The starting design was a nanobody of 120 residues, modelled against the tRNA methyltransferase TrmJ from Verrucomicrobiota.

Target sequence: MSFRVNIENLSVILVEPTHPGNIGATARAMANMGVTDLRLVLPEEHLSEVAVKRAAHGLDVLKNASVHDHLTDALHDLHWVGGTTARNRKAQDRTVSLPDIAQAFPDHSCRMGLLFGRESSGLSNDELALCTALIHIPTHGKATSLNLSHAVMVTLYEMSRHYQPASATHGADVGSGIATVEELAGLRQHLESVLTQTDFMKTHQETGIMKRFDDFFARAQPTEHEIRMWRGMLHRVEITIRRSLENVSKQD

Starting nanobody: QVQLQESGGGLVQAGGSLRLSCAASGSISNLVNTDWDRQAPGKQRELVATIANNGDAYYADSVKGRFTISRDNAKNTVYLQMNSLKPEDTAVYYCNARLKPGPGDTVDYWGQGTQVTVSS

Predicted starting complex, target first:
């Protein structure tokens, strides 16, 4: 099945961008590539004179950017999130090289987000866990990192190679039943709680077990109905645990 | 549905001050920014100032240093403090609240406008 990117459903998300000029330059790159939905998580001075000047003809993108205190709020309505990483990771880590980005696209048209991290440190592991795909941007020079706005521009260019025709501006089937980031986050939190209650993992024990579940769900791209089925199952487990604890208390 | 009500306009002599208010009724949980625009007779509407939901602000060059935009989250009200007013500031001032419920979905709400007249 040939997937095409709907530009009206494509968002750019910057996590804690600290340099206003880079925010402005990002808005400019977005305007050049026809993308209008910019989302900022805890930005620094994104409407400063520096940012506005660097945005140039992208001022409307910059001015209309949404601002969020938490990444999950910025991603809540997206179905597919591609996050950038400097590390070239193994295939089991959902990593794709940018030139091959289409291999990571979902099977159906949906709301897509491109996630870019802090200039100095990129995306954290917790932030990468929210991503459906990890995008590695290859470089050929001695420096291994790109300026934030340059990373945005090259990524948007690769996405543009897959845009659907402008004539398809109708209310096409958006989301096609795939769970949103918010729905997946709800399942993830619910699962983590149950796994802790059953001593499958300890309260402060983290990362390896939940990362494997994150990778599994990213590959599965579950539907909203499947999420509800999982949550229903977990709820039944919680009821059983509660009844078992009550019986032990009565015997003691 | 959001409704915006501007107030605080009126007649003032050059060099004077006014404070405009834009009070929002309804839910603004998806608010991106609030703008003050103005339109003088026979001219096109122009942006005066913008305040983002995090408090960052932008000003047109013609008003920078004289006007201040601010927000009271408890009252869902955005203010425009206008100092050192000039006859050129005479216009109808409009408040705009821009919401973004989803990608590609932008909804603008406009107030009815408030007249500011600066006499020489």
């Amino acid at each position: 099945m040939s997937f095409r990117v709907n530009i009206e459903n494509l968002s750019v998300i910057l996590v804690e961008p600290t340099h206003p000029g880079n925010i402005g330059a990002t808005a400019r790159a977005m305007a050049n590539m026809g993308v209008t939905d910019l989302r900022l998580v805890l930005p620094e001075e994104h409407l400063s004179e520096v940012a506005v000047k660097r945005a140039a003809h992208g001022l409307d993108v910059l001015k209309n950017a949404s601002v969020h205190d938490h990444l999950t709020d910025a991603l809540h309505d997206l179905h597919w999130v591609g996050g950038t990483t400097a590390r070239n990771r193994k295939a089991q880590d959902r990593t794709v090289s940018l030139p091959d980005i289409a291999q990571a696209f979902p099977d159906h048209s949906c709301r897509m987000g491109l996630l870019f991290g802090r200039e100095s440190s990129g995306l954290s592991n917790d932030e990468l866990a929210l991503c459906t795909a990890l995008i590695h941007i290859p470089t050929h020079g001695k420096a291994t990192s790109l300026n934030l706005s340059h990373a945005v521009m090259v990524t948007l260019y690769e996405m543009s190679r897959h845009y659907q025709p402008a004539s398809a501006t109708h209310g096409a089937d958006v989301g096609s039943g795939i769970a949103t980031v918010e729905e997946l986050a709800g399942l993830r939190q619910h699962l983590e709680s149950v796994l802790t209650q059953t001593d499958f993992m300890k309260t402060h024990q983290e990362t390896g077990i939940m990362k494997r579940f994150d990778d599994f769900f990213a590959r599965a791209q579950p539907t909203e109905h499947e999420i509800r089925m999982w949550r229903g199952m977990l709820h039944r487990v919680e009821i059983t645990i509660r009844r078992s604890l009550e019986n032990v208390s009565k015997q003691d | 549905q959001v409704q915006l009500q501007e107030s605080g306009g009126g007649l003032v002599q050059a060099g004077g001050s006014l404070r405009l208010s834009c009070a929002a009724s309804g839910s603004i949980s998806n608010l991106v920014n609030t703008d003050w625009d103005r339109q003088a007779p026979g001219k096109q509407r122009e942006l005066v100032a913008t305040i983002a939901n995090n408090g960052d602000a932008y000003y047109a060059d013609s008003v920078k240093g004289r006007f201040t935009i601010s927000r009271d989250n408890a009252k869902n009200t955005v203010y425009l403090q206008m100092n050192s007013l000039k006859p050129e500031d005479t216009a109808v001032y409009y408040c705009n609240a821009r919401l973004k419920p989803g990608p590609g979905d932008t909804v603008d709400y406009w107030g009815q406008g408030t007249q500011v007249t600066v006499s020489s």

Residues are numbered sequentially along each chain, not by an antibody scheme. The structures are computed, and every effect on binding is a prediction drawn from the modelled interface, not a measurement.

All three binder loops reached the target. In CDR1, Val32 lay against target Asn64 and Ser66, while Asn33 and Asp35 engaged Lys63. CDR2 covered target residues 45–47, Val52 and Val67. In CDR3, Arg98 and Lys100 both bonded to target Asn64, and Lys100 also paired with Asp37. Each step modified the incumbent, the best design up to that point.

## Step 1: D56Q and R98H

With D56Q and R98H, computed binding went up sharply, and both were carried forward. Gln56 still rested on the target's Glu45–His46–Leu47 loop but lacked the aspartate's hydrogen bonds to His46. His98 stayed against target Asn64, giving up a hydrogen bond there and a positive charge close to Lys63. Removing an acid beside Glu45 may have helped, but neither substitution was tested alone.

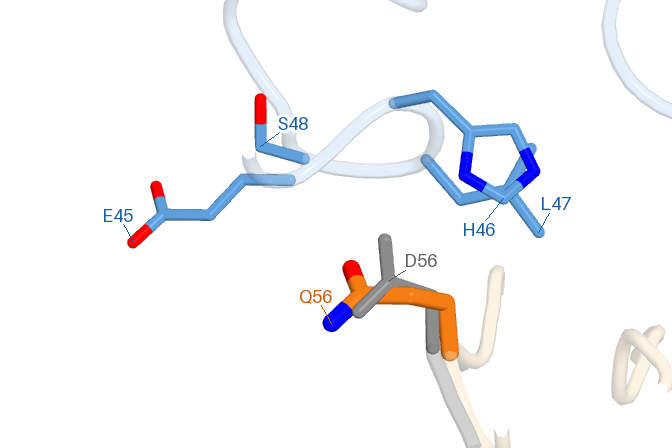
D56Q beside target Glu45, His46, Leu47 and Ser48, with the old side chain gray, the new one orange and the target blue. Only one of the repeated predictions is pictured each time, with dashes for its possible hydrogen bonds; the discussion ignores those that don't recur across predictions.

## Step 2: L31F and T106L

L31F and T106L together scored above the incumbent and were kept. Neither leucine nor phenylalanine at position 31 held a steady contact. Leu106, unlike threonine, packed against target Asn64, a plausible but unproven source of the gain. Elsewhere, binder Asn33 lost its bond to the Lys63 backbone, and Tyr58 left target Leu47.

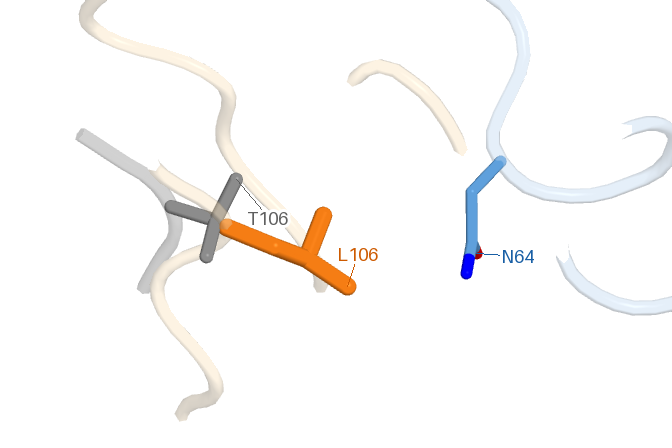
T106L next to target Asn64.

## Step 3: K100M

K100M was predicted to bind far worse and was discarded. Lys100 had formed a salt bridge with target Asp37 and a hydrogen bond to the Asn64 backbone. Methionine is similarly long but can supply neither, which probably explains why the variant could not be placed reliably.

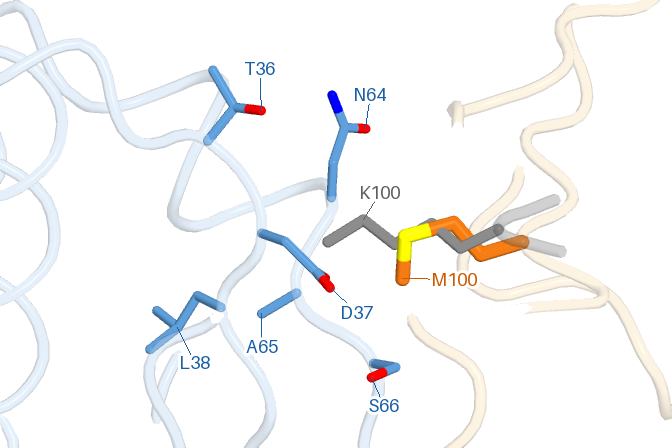
K100M laid onto the earlier pose, near target Asp37 and Asn64.

## Step 4: K100R and L106M

The pair K100R and L106M came out level in the prediction, so the incumbent stayed. Arg100 preserved the salt bridge with target Asp37 and bonded to the backbone of Thr36 instead of Asn64. Met106 leaned on Asn64 as leucine had. Position 100 thus appeared to need a positive charge more than lysine specifically.

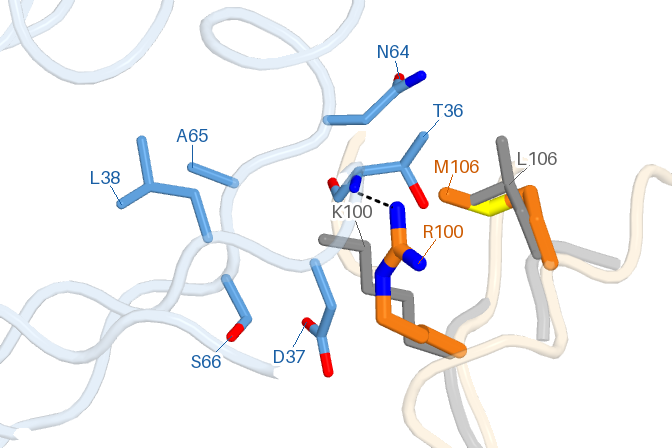
K100R and L106M with target Thr36, Asp37 and Asn64.

## Step 5: K100W

Computed binding fell steeply with K100W, which was dropped. No dependable pose emerged. A bulky, neutral indole cannot replace lysine's ion pair with target Asp37, again suggesting that charge mattered here.

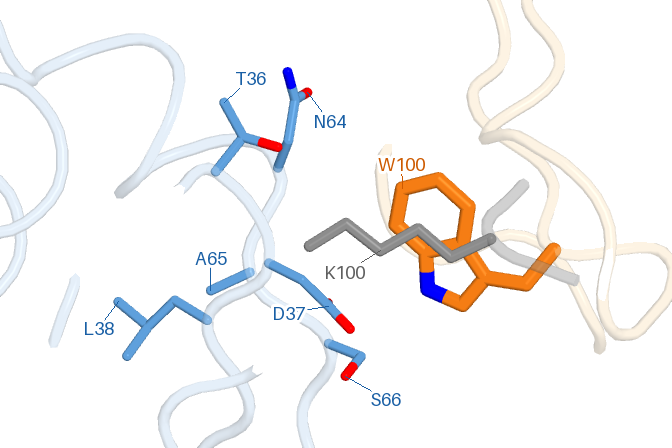
K100W overlaid on the earlier pose, beside target Asp37, Leu38 and Asn64.

## Step 6: Y58P and G104L

Y58P with G104L scored far below the incumbent and was rejected, its placement uncertain. Tyr58 had covered target Val52 and Leu59, while Gly104 only grazed Glu8, Thr36 and Asp37. Proline removes an aromatic surface and constrains the backbone, and leucine adds bulk where glycine allows a tight turn. Either could have been responsible.

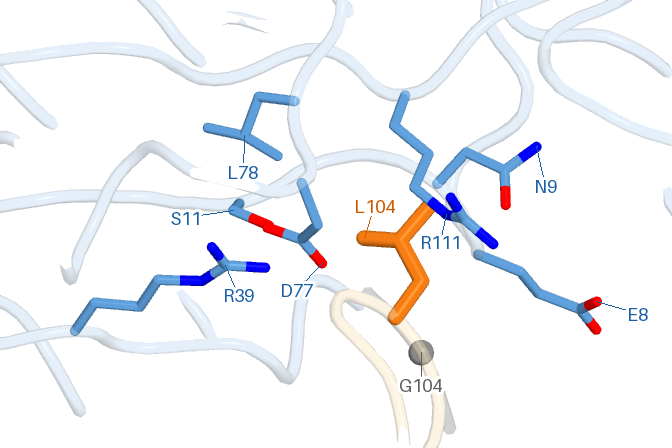
G104L superimposed on the earlier pose, near target Glu8, Asn9 and Arg111.

## Step 7: D35W

D35W came out far behind in the prediction and was not retained. Asp35 had formed a salt bridge with Lys63 on a target helix. Tryptophan offers that lysine no countercharge, a likely reason the model found no convincing arrangement.

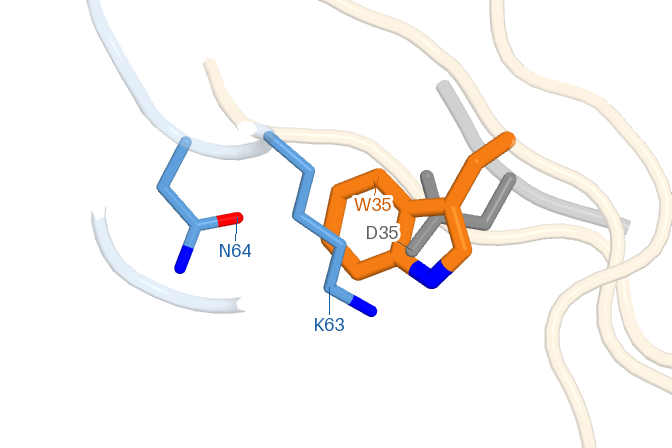
D35W facing target Lys63 and Asn64.

## Step 8: N33A and Q56R

Combining N33A and Q56R lowered computed binding greatly, and the incumbent stood. Asn33 had only brushed target Lys63 and Asn64, whereas Gln56 had packed along residues 45–47. Arginine might seem a natural partner for target Glu45, but the variant gave no trustworthy pose, and this step could not separate the two substitutions.

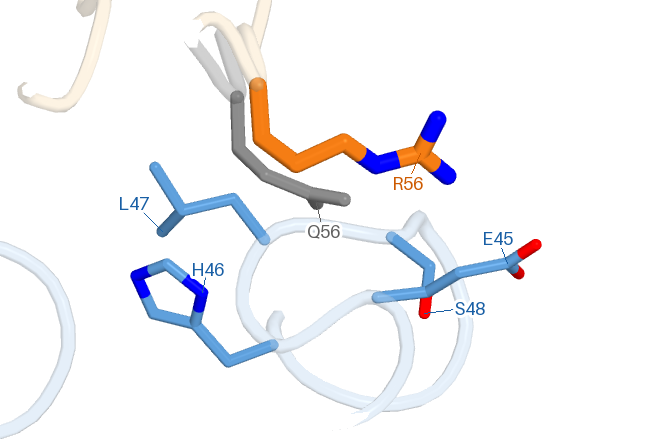
Q56R at target Glu45, His46 and Leu47.

## Step 9: H98R and L99R

The variant carrying H98R and L99R was predicted to bind better and became the incumbent. His98 had by then been making little contact. The restored arginine again lay near the like charge of target Lys63, and position 99 had no steady partner before or after. These contacts did not explain the gain, but they cautioned against crediting step 1 to the removal of Arg98.

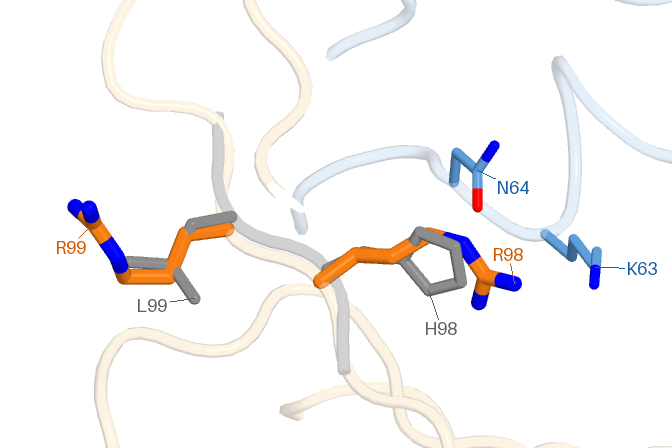
H98R and L99R near target Lys63 and Asn64.

## Step 10: D35I and N54K

D35I and N54K scored far below the incumbent, and neither was kept. Isoleucine could not maintain Asp35's salt bridge to target Lys63, and lysine put a long, charged chain where Asn54 had met Val67. The complex could not be modelled with confidence. Given step 7, losing the acid may have been enough.

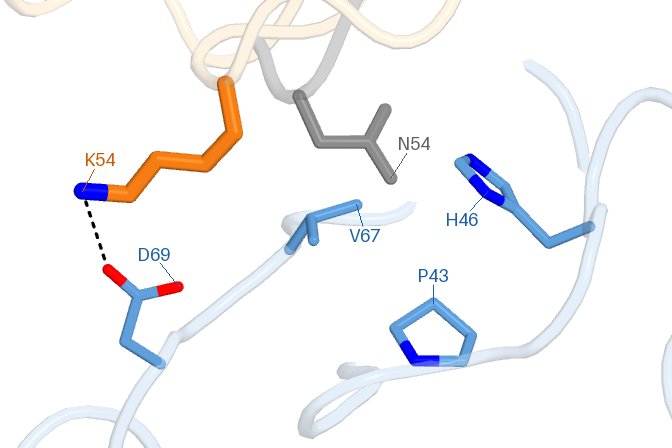
N54K among target Pro43, His46, Val67 and Asp69.

## Step 11: A52N

A52N was set aside after a large drop in computed binding. Ala52 had scarcely reached target His46 and Leu47. Asparagine bonded to the first and packed on the second, and binder Gln56 gained a bond to the His46 backbone. The added contacts did not account for the loss, though crowding or burial of a polar group might.

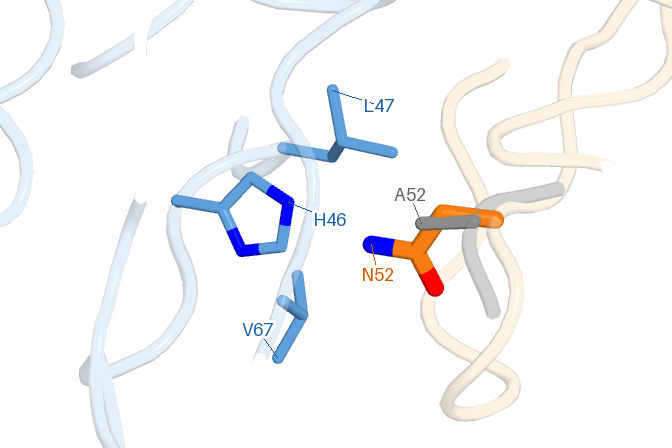
A52N against target His46, Leu47 and Val67.

## Step 12: N33A

N33A alone came out ahead in the prediction and was adopted. Asn33 had been skimming target Lys63 and Asn64, and alanine only skimmed Lys63. Binder Arg98 now packed on Asn64, perhaps because the smaller side chain left it room. This pointed to Q56R as the liability in step 8, although the background had since changed.

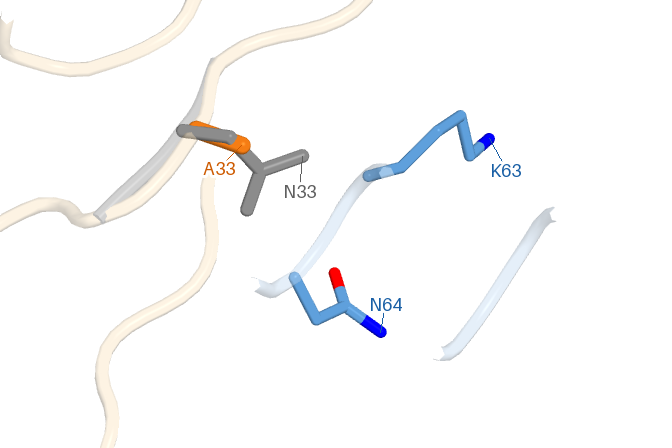
N33A alongside target Lys63 and Asn64.

## Step 13: D35N and A57R

With D35N and A57R, the design was predicted to bind much worse and was abandoned. Asn35, nearly aspartate's shape but uncharged, lost steady contact with target Lys63. Arg57, like alanine, hardly met target Leu47. A backbone hydrogen bond between binder Gly104 and target Glu8 also disappeared. The lost salt bridge was the likeliest cause, though it was not isolated.

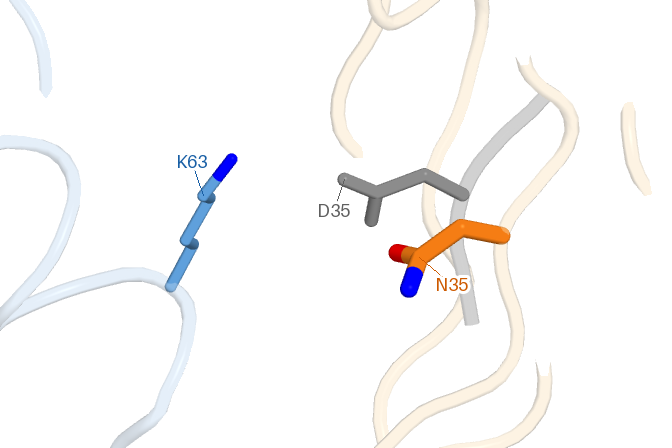
D35N opposite target Lys63.

## Step 14: N54I

N54I sent computed binding sharply down, leaving the incumbent in place. Isoleucine kept Asn54's contact with target Val67 and added one with His46, but neighbouring binder Asn53 lost its hydrogen bond to the Val67 backbone. The branched side chain may have distorted CDR2 at a cost that extra packing could not repay.

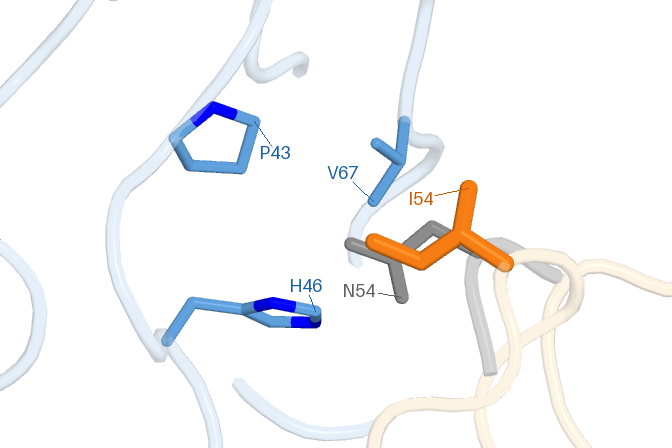
N54I near target Pro43, His46 and Val67.

## Step 15: Q56I and R98Y

Q56I plus R98Y finished far behind in the prediction and was not taken up. The substitutions replaced the polar Gln56 on target residues 45–47 and the arginine that both bonded to and packed on Asn64. Without a credible pose, the loss could not be assigned to either.

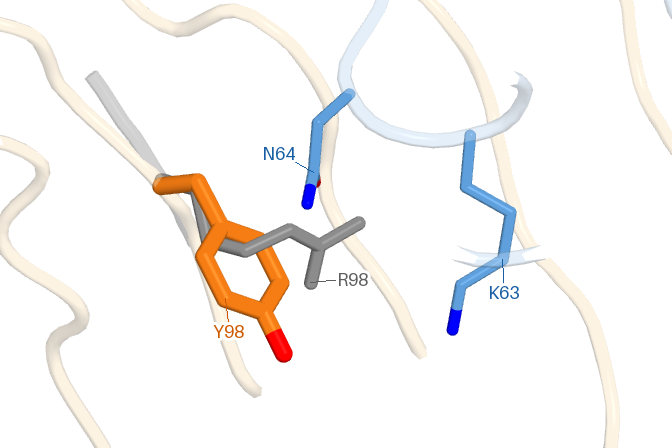
R98Y placed on the earlier pose, by target Lys63 and Asn64.

## The final design

The best design overall came from step 12. It carried L31F, N33A, D56Q, L99R and T106L, had a confidently modelled interface, and was predicted to bind far better than the start.

Final nanobody: QVQLQESGGGLVQAGGSLRLSCAASGSISNFVATDWDRQAPGKQRELVATIANNGQAYYADSVKGRFTISRDNAKNTVYLQMNSLKPEDTAVYYCNARRKPGPGDLVDYWGQGTQVTVSS

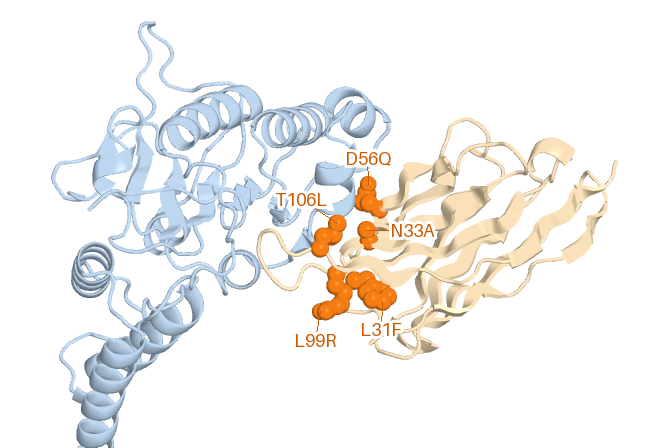
The final complex, with the target pale blue, the binder pale orange and side chains that differ from the start as orange spheres.

The predictions favor two charge pairs: an acid at binder position 35 for target Lys63, and lysine or arginine at 100 for target Asp37. Around target Asn64, they favor packing from Val32, Arg98 and leucine or methionine at 106, with a small residue at 33. In CDR2, the preferred arrangement has alanine at 52, asparagines at 53 and 54 against target Val67, neutral Gln56 along residues 45–47, and Tyr58 on Val52. Binder Gly104 adds a backbone bond to target Glu8, and framework Lys64 pairs with Glu49.

The predictions argue against neutralizing position 35 or 100, enlarging Ala52, or placing isoleucine at 54, even where new contacts appear. Arginine or isoleucine at 56, proline at 58, tyrosine at 98 and leucine at 104 are also suspect, though each was tested only alongside another substitution.